An isoleucine on an exposed strand, with an arginine and a glutamate close by on either side, marked the site where a nanobody was modelled against a SprT-like domain-containing protein from Porphyromonas. Nothing was measured by experiment; all structures and binding effects were computational predictions.

The target sequence, possibly one domain of the protein: MIITTDILAERFEEYNKLYFDDELPTPDFFLLKSYSKLGMFRFIEIPSRRKIKYVKILISCYYDWTEEQLRSVLVHEMIHYYVERNYFHNGQPQHGELFTNKMNELNEKYDLNITVVTDIDKFKVAKGSPILPRIAAFFTTLRY

The starting nanobody: EVQLVESGGGLVQAGGSLRLSCVASGITLSGNVLAWYRQPPGNERDWVATIYDDVPLYADSVKGRFTVSRDNAKNTLYLQMNSLEPEDTATYYCWDQDNKIWGQGTLVTVSS

The two are predicted to dock like this:
């Protein structure tokens, strides 16, 4: 599958209803030109309003995604969105307890395979993508 | 060692200008979401400006007066502050969102 921002918006709406009780406001979607980052979650904290704003989800357009691969990466970014929205200014590391608890809840309840780290060598490079070396680890790695 | 170090704060008269710098070490700022926040005395930290790559965003209270920029060669984030007002008095913090790292802060005092 060659992703577009419309595909990302459609899958977000579907997964929001299925996994997040339709609670997540629709963010802006962007295509990420990266081999080393499969997805990114961006936002700005507004402490005076205790809210996040300018929320963006970016997914790499350099890969030919399977449905399962896209769901895994997009839901991973939606867990970040859930955490930052529901626990304003939480001070957690990117894949700390709040992220991991939600990830484990979704994996158990819906038999998903959301992970902190994925092997990018399993991904097919999209046609017309630049020839660049791939990086084996993409998402934030848990530290020992 | 990973650090963000702010500098350029100080005492300035209303209507004056300051340029804040945030120098990174141990990390590269290029491609990251970088921001300035400020904490007025007795208040919580609040958003000032963010730069996505080369796209700046500003809080309404500073728009037109402040300019955020990045120099990738110097691994430095800047905040140019013009037409300063007493309400701009705060400790200013540099934030790297990708690495979840704050700087130590630099105090800006604007006298009337």
């Amino acid at each position: 599958m060659i992703i577009t921002t419309d595909i990302l918006a459609e899958r977000f709406e579907e997964y929001n209803k299925l996994y997040f009780d339709d609670e997540l406001p629709t963010p802006d979607f962007f295509l990420l030109k990266s081999y080393s980052k499969l997805g990114m979650f961006r936002f700005i904290e507004i402490p005076s309003r205790r809210k996040i704003k300018y929320v963006k989800i970016l997914i790499s357009c350099y890969y030919d995604w399977t449905e399962e691969q896209l769901r895994s990466v997009l839901v991973h970014e939606m867990i970040h969105y859930y955490v930052e929205r529901n626990y304003f200014h939480n001070g957690q590391p990117q894949h700390g307890e709040l992220f991991t608890n939600k990830m484990n809840e979704l994996n158990e309840k819906y038999d998903l395979n959301i992970t902190v780290v994925t092997d990018i060598d399993k991904f097919k490079v999209a046609k017309g993508s630049p020839i660049l070396p791939r990086i084996a680890a993409f998402f934030t790695t848990l530290r020992y | 060692e990973v650090q963000l170090v702010e500098s350029g704060g100080g005492l300035v008269q209303a209507g004056g200008s300051l340029r804040l710098s945030c120098v990174a070490s141990g990390i590269t700022l290029s491609g990251n979401v970088l921001a300035w926040y400020r904490q007025p005395p007795g208040n919580e930290r609040d958003w000032v400006a963010t730069i996505y790559d080369d796209v700046p965003l500003y809080a309404d209270s500073v728009k037109g007066r402040f300019t955020v920029s990045r120099d990738n060669a110097k691994n430095t984030l800047y905040l140019q502050m013009n037409s300063l007002e007493p309400e701009d008095t705060a400790t200013y913090y540099c934030w790297d969102q990708d690495n979840k790292i704050w700087g130590q802060g630099t105090l800006v005092t604007v006298s009337s």

Numbering ran sequentially along each chain, not by an antibody convention. At the outset, binder W47, T50 and L57 gathered around the isoleucine, target I44, while binder Y37 and Q97 hydrogen-bonded to the backbone of its strand.

The first candidate carried two CDR3 edits, D to R at position 98 and K to F at position 100. The old residues had formed salt bridges with target R42 and E84, respectively. The predicted effect on binding was a probable impairment. No reliable pose emerged, but reversing one charge and removing the other presumably sacrificed both pairings. The starting nanobody remained the working design.

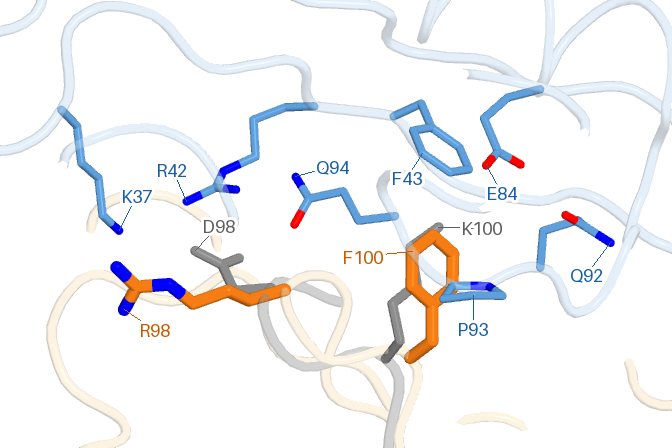
D to R at position 98 and K to F at position 100 are overlaid on the earlier pose, with old side chains gray, new ones orange and target residues, including R42 and E84, blue. Throughout, dashed lines are the polar contacts of just the one model drawn; only those that persist from model to model count as bonds in the text.

In CDR2, T to Y at position 50 was paired with Y to F at position 52. Binder T50 had rested on target I44, and binder Y52 on target R42 and K56. So edited, the binder was predicted to bind less readily. Its placement was uncertain. Crowding at position 50 or loss of the hydroxyl at 52 could have been responsible, and neither edit was kept.

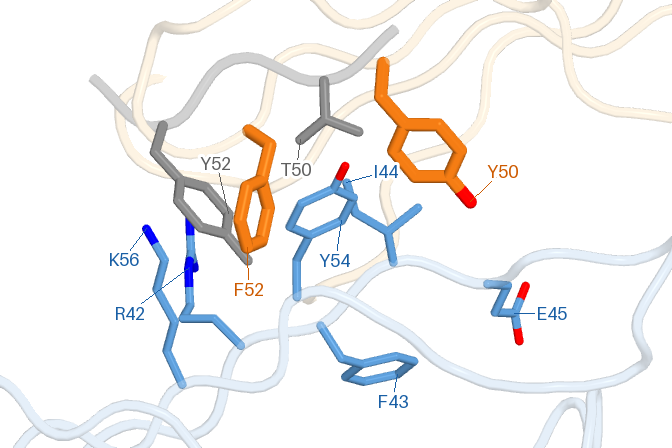
T to Y at position 50 and Y to F at position 52 appear with target R42, I44 and K56.

The next candidate combined T to Y at position 50 with V to M at position 33, in CDR1, replacing residues that touched target I44 and R42, respectively. With these edits, computed affinity fell sharply. The binder could not be placed with confidence; two larger side chains may have held it away from the strand. Both edits were dropped.

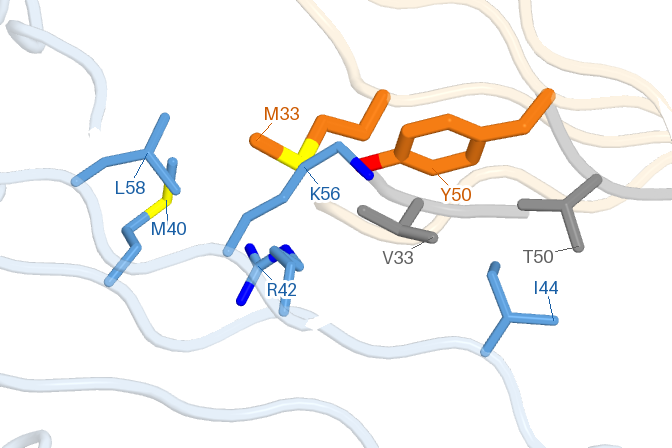
V to M at position 33 and T to Y at position 50 appear with target M40, R42 and I44.

Two aromatics were then exchanged, Y to W at position 52 and W to Y at position 95. Binder Y52 had lain against target R42 and K56, whereas W95, in CDR3, had no steady partner. For this candidate, predicted binding improved. The new W52 kept both contacts and also reached target F43 and I44, and the new Y95 hydrogen-bonded to target E45. The broader ring, the added hydroxyl or both apparently outweighed lost contacts between binder D46 and target S48, and between binder L57 and target Y54. This became the working design.

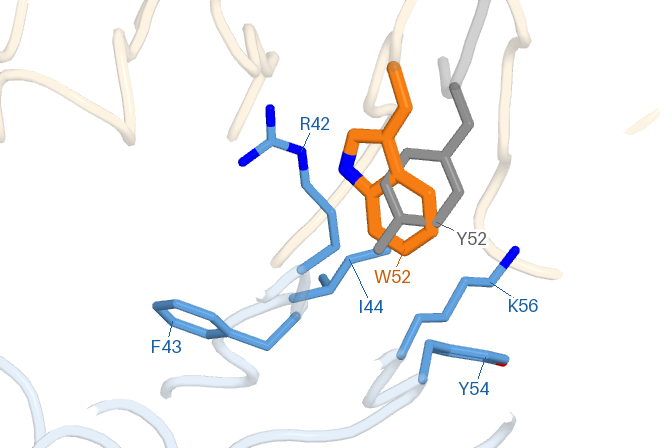
Y to W at position 52 is shown with target R42, F43, I44 and K56.

Q to R at position 97 came with K to S at position 100. Binder Q97 had leaned on target F43 and hydrogen-bonded to its backbone, while the lysine had paired with target E84. After these edits, the binder showed a large predicted loss in affinity relative to the working design. No dependable pose was found. Disturbing two polar anchors at once was a plausible cause, and the candidate was set aside.

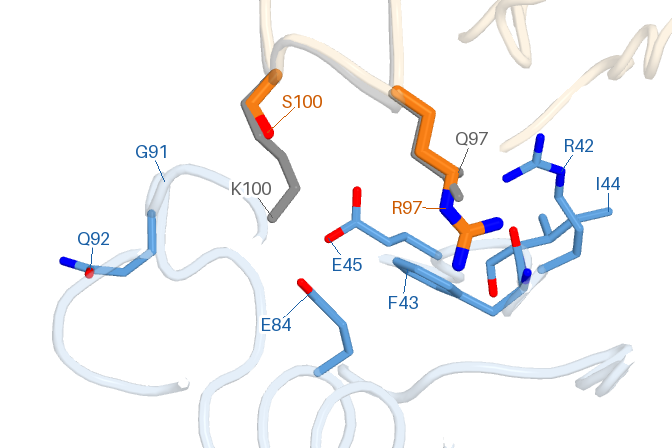
Q to R at position 97 and K to S at position 100 are overlaid on the earlier pose near target F43 and E84.

Another candidate made the edits D to T at position 98 and K to R at position 100. By now the aspartate only grazed target R42 and Q94, but the lysine still bridged to target E84. The binder bearing this pair outperformed the working design in the predictions and replaced it. Its T98 had no lasting contact, while its R100 kept the salt bridge and also lay against target H89. Elsewhere, binder Q97 and W102 gained contacts with target E45 and P47, as binder D46 and W47 lost theirs with target S48 and I46. Arginine's flat, charged end may have suited a glutamate beside a histidine, although its share of the gain was not isolated.

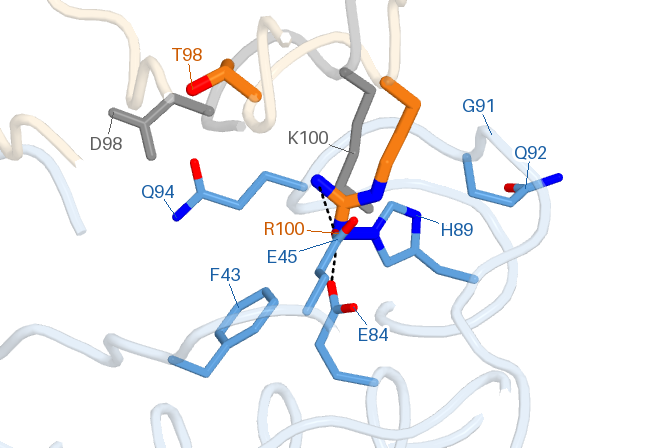
D to T at position 98 and K to R at position 100 appear with target E84, H89 and Q94.

L to R at position 57 altered a CDR2 residue that sat against target I44. The computed verdict was a severe impairment. With no trustworthy pose, the likeliest reading was that a charged side chain made a poor neighbor for the nonpolar isoleucine. The leucine stayed.

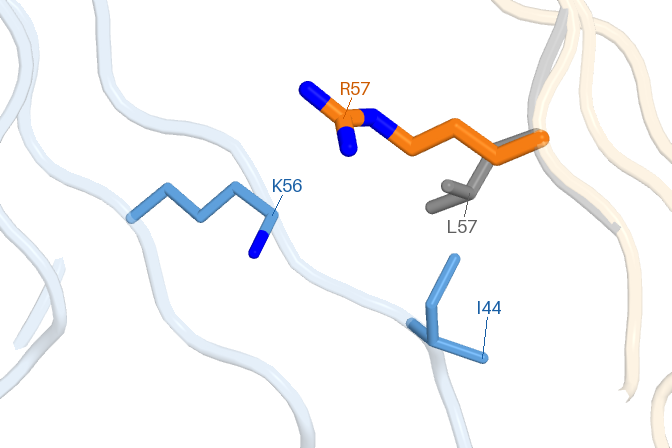
L to R at position 57 is overlaid on the earlier pose beside target I44 and K56.

Y to G at position 95 removed a side chain that both touched and hydrogen-bonded to target E45. The binder was now expected to bind far less readily. Glycine made no steady contact, and the pose shifted: binder Y37 and Q97 lost their hydrogen bonds to the target backbone, although contacts formed with target S48 and Y144. The tyrosine, which was retained, seemed to help hold the binder in register along the strand.

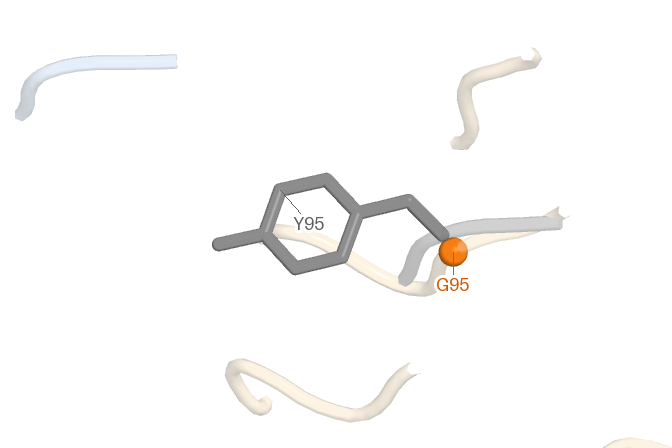
Y to G at position 95 is shown with the old binder laid onto the new pose and no target residue near enough to draw.

T to Q at position 50 was combined with Q to H at position 97. The threonine had touched target I44; the glutamine had touched target F43 and E45 and bonded to the F43 backbone. Through these edits, predicted affinity dropped steeply, and both were discarded. No convincing pose resulted. The longer residue at 50 may have fitted poorly, or histidine may have missed the backbone bond.

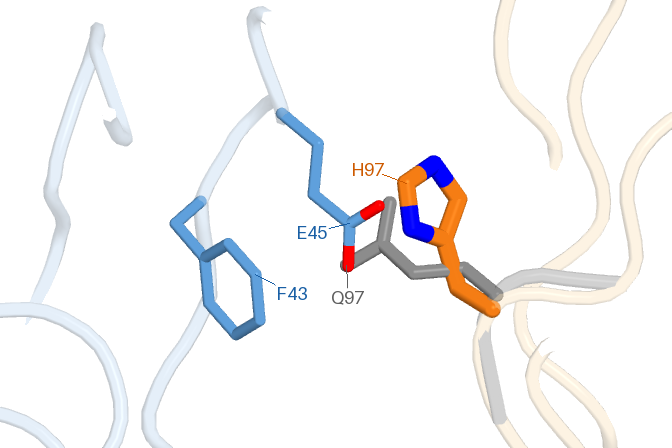
Q to H at position 97 is overlaid on the earlier pose beside target F43 and E45.

W to F at position 52 came next, with Y to W at position 95, a return to the starting residue there. Binder W52 had covered target R42, F43 and K56, and binder Y95 had engaged target E45. For this candidate, modelled binding deteriorated greatly. The pose was unresolved, but a smaller ring and a missing hydroxyl plausibly undid the earlier gain at these positions. The working design stood.

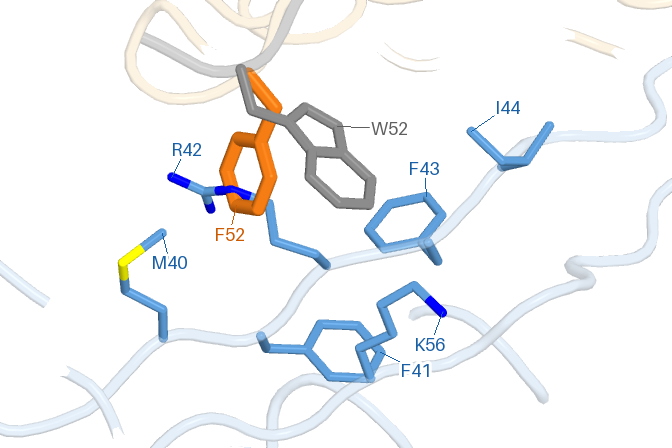
W to F at position 52 is overlaid on the earlier pose among target R42, F43, I44 and K56.

V to T at position 33 changed a residue that by then only brushed target R42. After this edit, the binder showed a predicted gain in affinity over the working design. The threonine had no steady target contact, though binder Y37 regained its packing against target E45, and binder L57 against target Y54. Direct contacts did not explain the gain, which may have reflected a subtle resettling. The edit was carried forward.

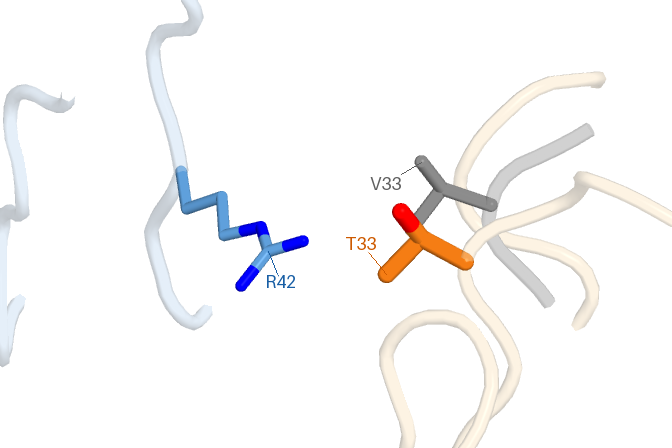
V to T at position 33 is shown with target R42.

D to Y at position 53, in CDR2, and R to G at position 100 replaced the salt-bridge partners of target R42 and E84, respectively. The binder bearing them was predicted to fall far short of the working design. It had no well-defined pose, perhaps because both charge pairs were gone, and neither edit was adopted.

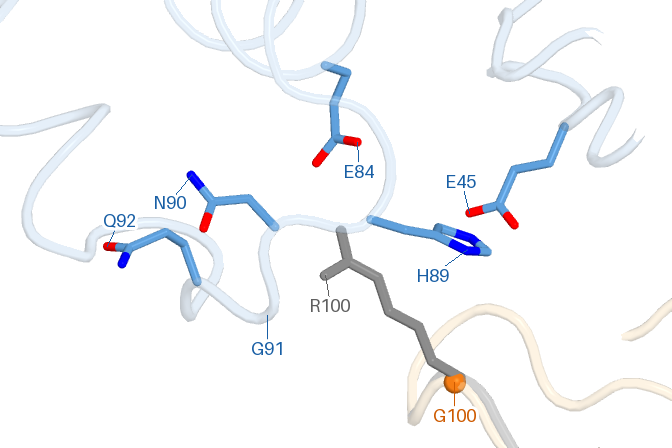
R to G at position 100 is overlaid on the earlier pose near target E84 and H89.

T to D at position 50, made alone, put an acid where threonine had met target I44. The prediction was a heavy impairment. The aspartate formed a salt bridge with target R42, but the pose moved, and binder W52 left target R42 and F43 and picked up target K37. The new charge pair seemingly came at the expense of more useful packing, and the threonine was kept.

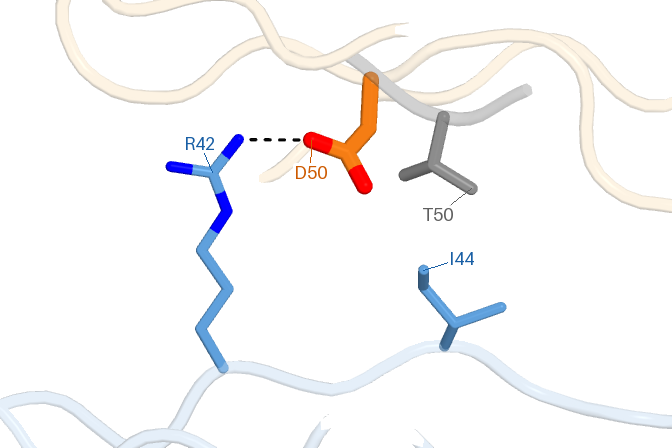
T to D at position 50 appears with target R42 and I44.

R to T at position 100 changed only the residue paired with target E84. Thus edited, the binder was computed to bind much less readily. Threonine merely skimmed target G91, and the salt bridge vanished, suggesting that the position needed both reach and positive charge. The arginine remained.

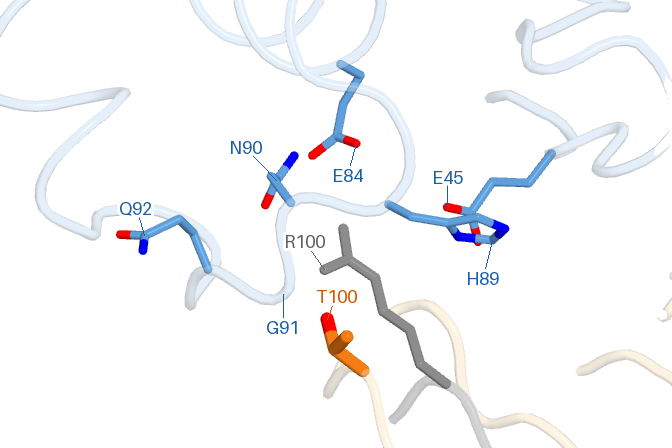
R to T at position 100 appears with target E84, H89 and G91.

W to F at position 52 was joined by Q to E at position 97. The tryptophan had spanned target R42, F43, I44 and K56, and the glutamine had bonded to the target F43 backbone. With this modification, expected affinity fell a long way, and the candidate was rejected. No pose was secure. Phenylalanine offered less surface, and a charged glutamate side chain could not donate a hydrogen bond; either might have mattered.

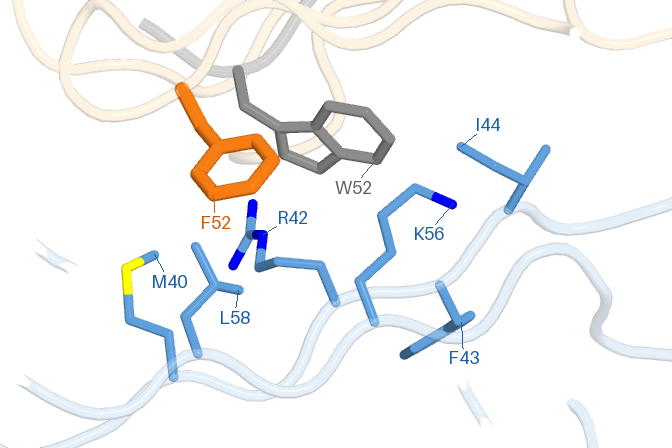
W to F at position 52 is shown with target R42, F43, I44 and K56.

T to I at position 50 and L to I at position 57 altered two neighbors of target I44, the leucine also touching target Y54. The binder bearing both underperformed the working design in the predictions. Its I50 still met target I44, but its I57 made no steady contact, and binder Y95 lost a hydrogen bond to target H89. Branching nearer the backbone may have shortened the reach of position 57, though the two edits were not separated. Neither was kept.

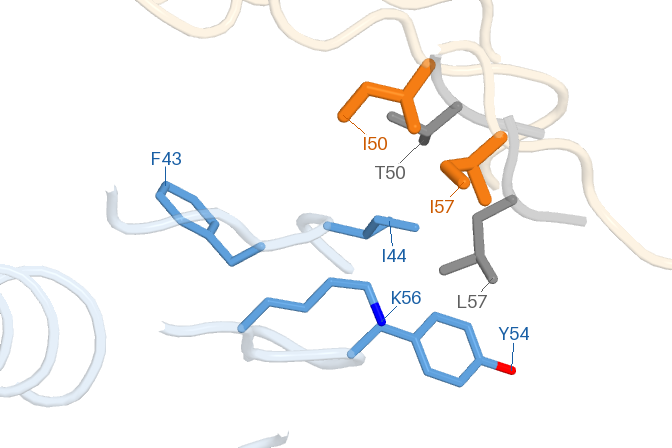
T to I at position 50 and L to I at position 57 appear with target I44 and Y54.

The best design overall therefore carried V to T at position 33, Y to W at position 52, W to Y at position 95, D to T at position 98 and K to R at position 100. It was predicted to bind far better than the starting nanobody, with moderate confidence in the modelled interface.

Its sequence: EVQLVESGGGLVQAGGSLRLSCVASGITLSGNTLAWYRQPPGNERDWVATIWDDVPLYADSVKGRFTVSRDNAKNTLYLQMNSLEPEDTATYYCYDQTNRIWGQGTLVTVSS

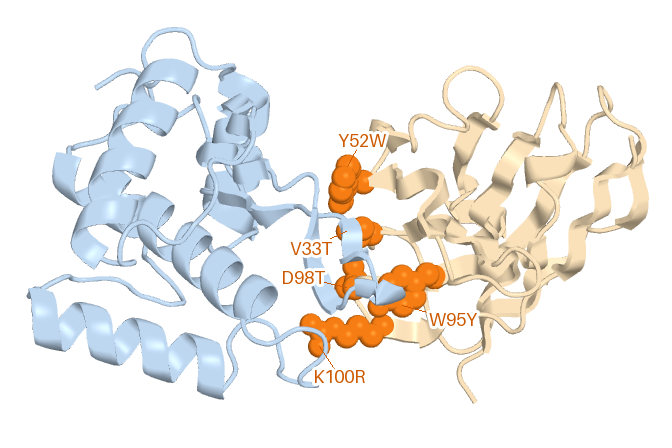
The whole final complex shows the target in pale blue and the binder in pale orange, with side chains that differ from the start as orange spheres.

The predictions favored a binder that covered the target strand from R42 to E45 and gripped its backbone. Around target I44, that meant binder W47, a small neutral threonine at 50, a broad tryptophan at 52 and a leucine at 57. Binder Y37 and Q97 supplied the backbone hydrogen bonds, and a tyrosine at 95 bonded to target E45 and H89. Complementary charges flanked this core, binder D53 facing target R42 and a long cation at 100 facing target E84, while framework E44 and W102 met target S48 and P47. Threonine was preferred to valine at binder position 33, despite making no steady contact.

The predictions disfavored an acid at binder position 50, an arginine at 57, removal of the ring at 95 and loss of the positive charge at 100. Larger residues at 50, phenylalanine at 52 and replacements for Q97 also fared poorly, though each was tried only alongside another edit.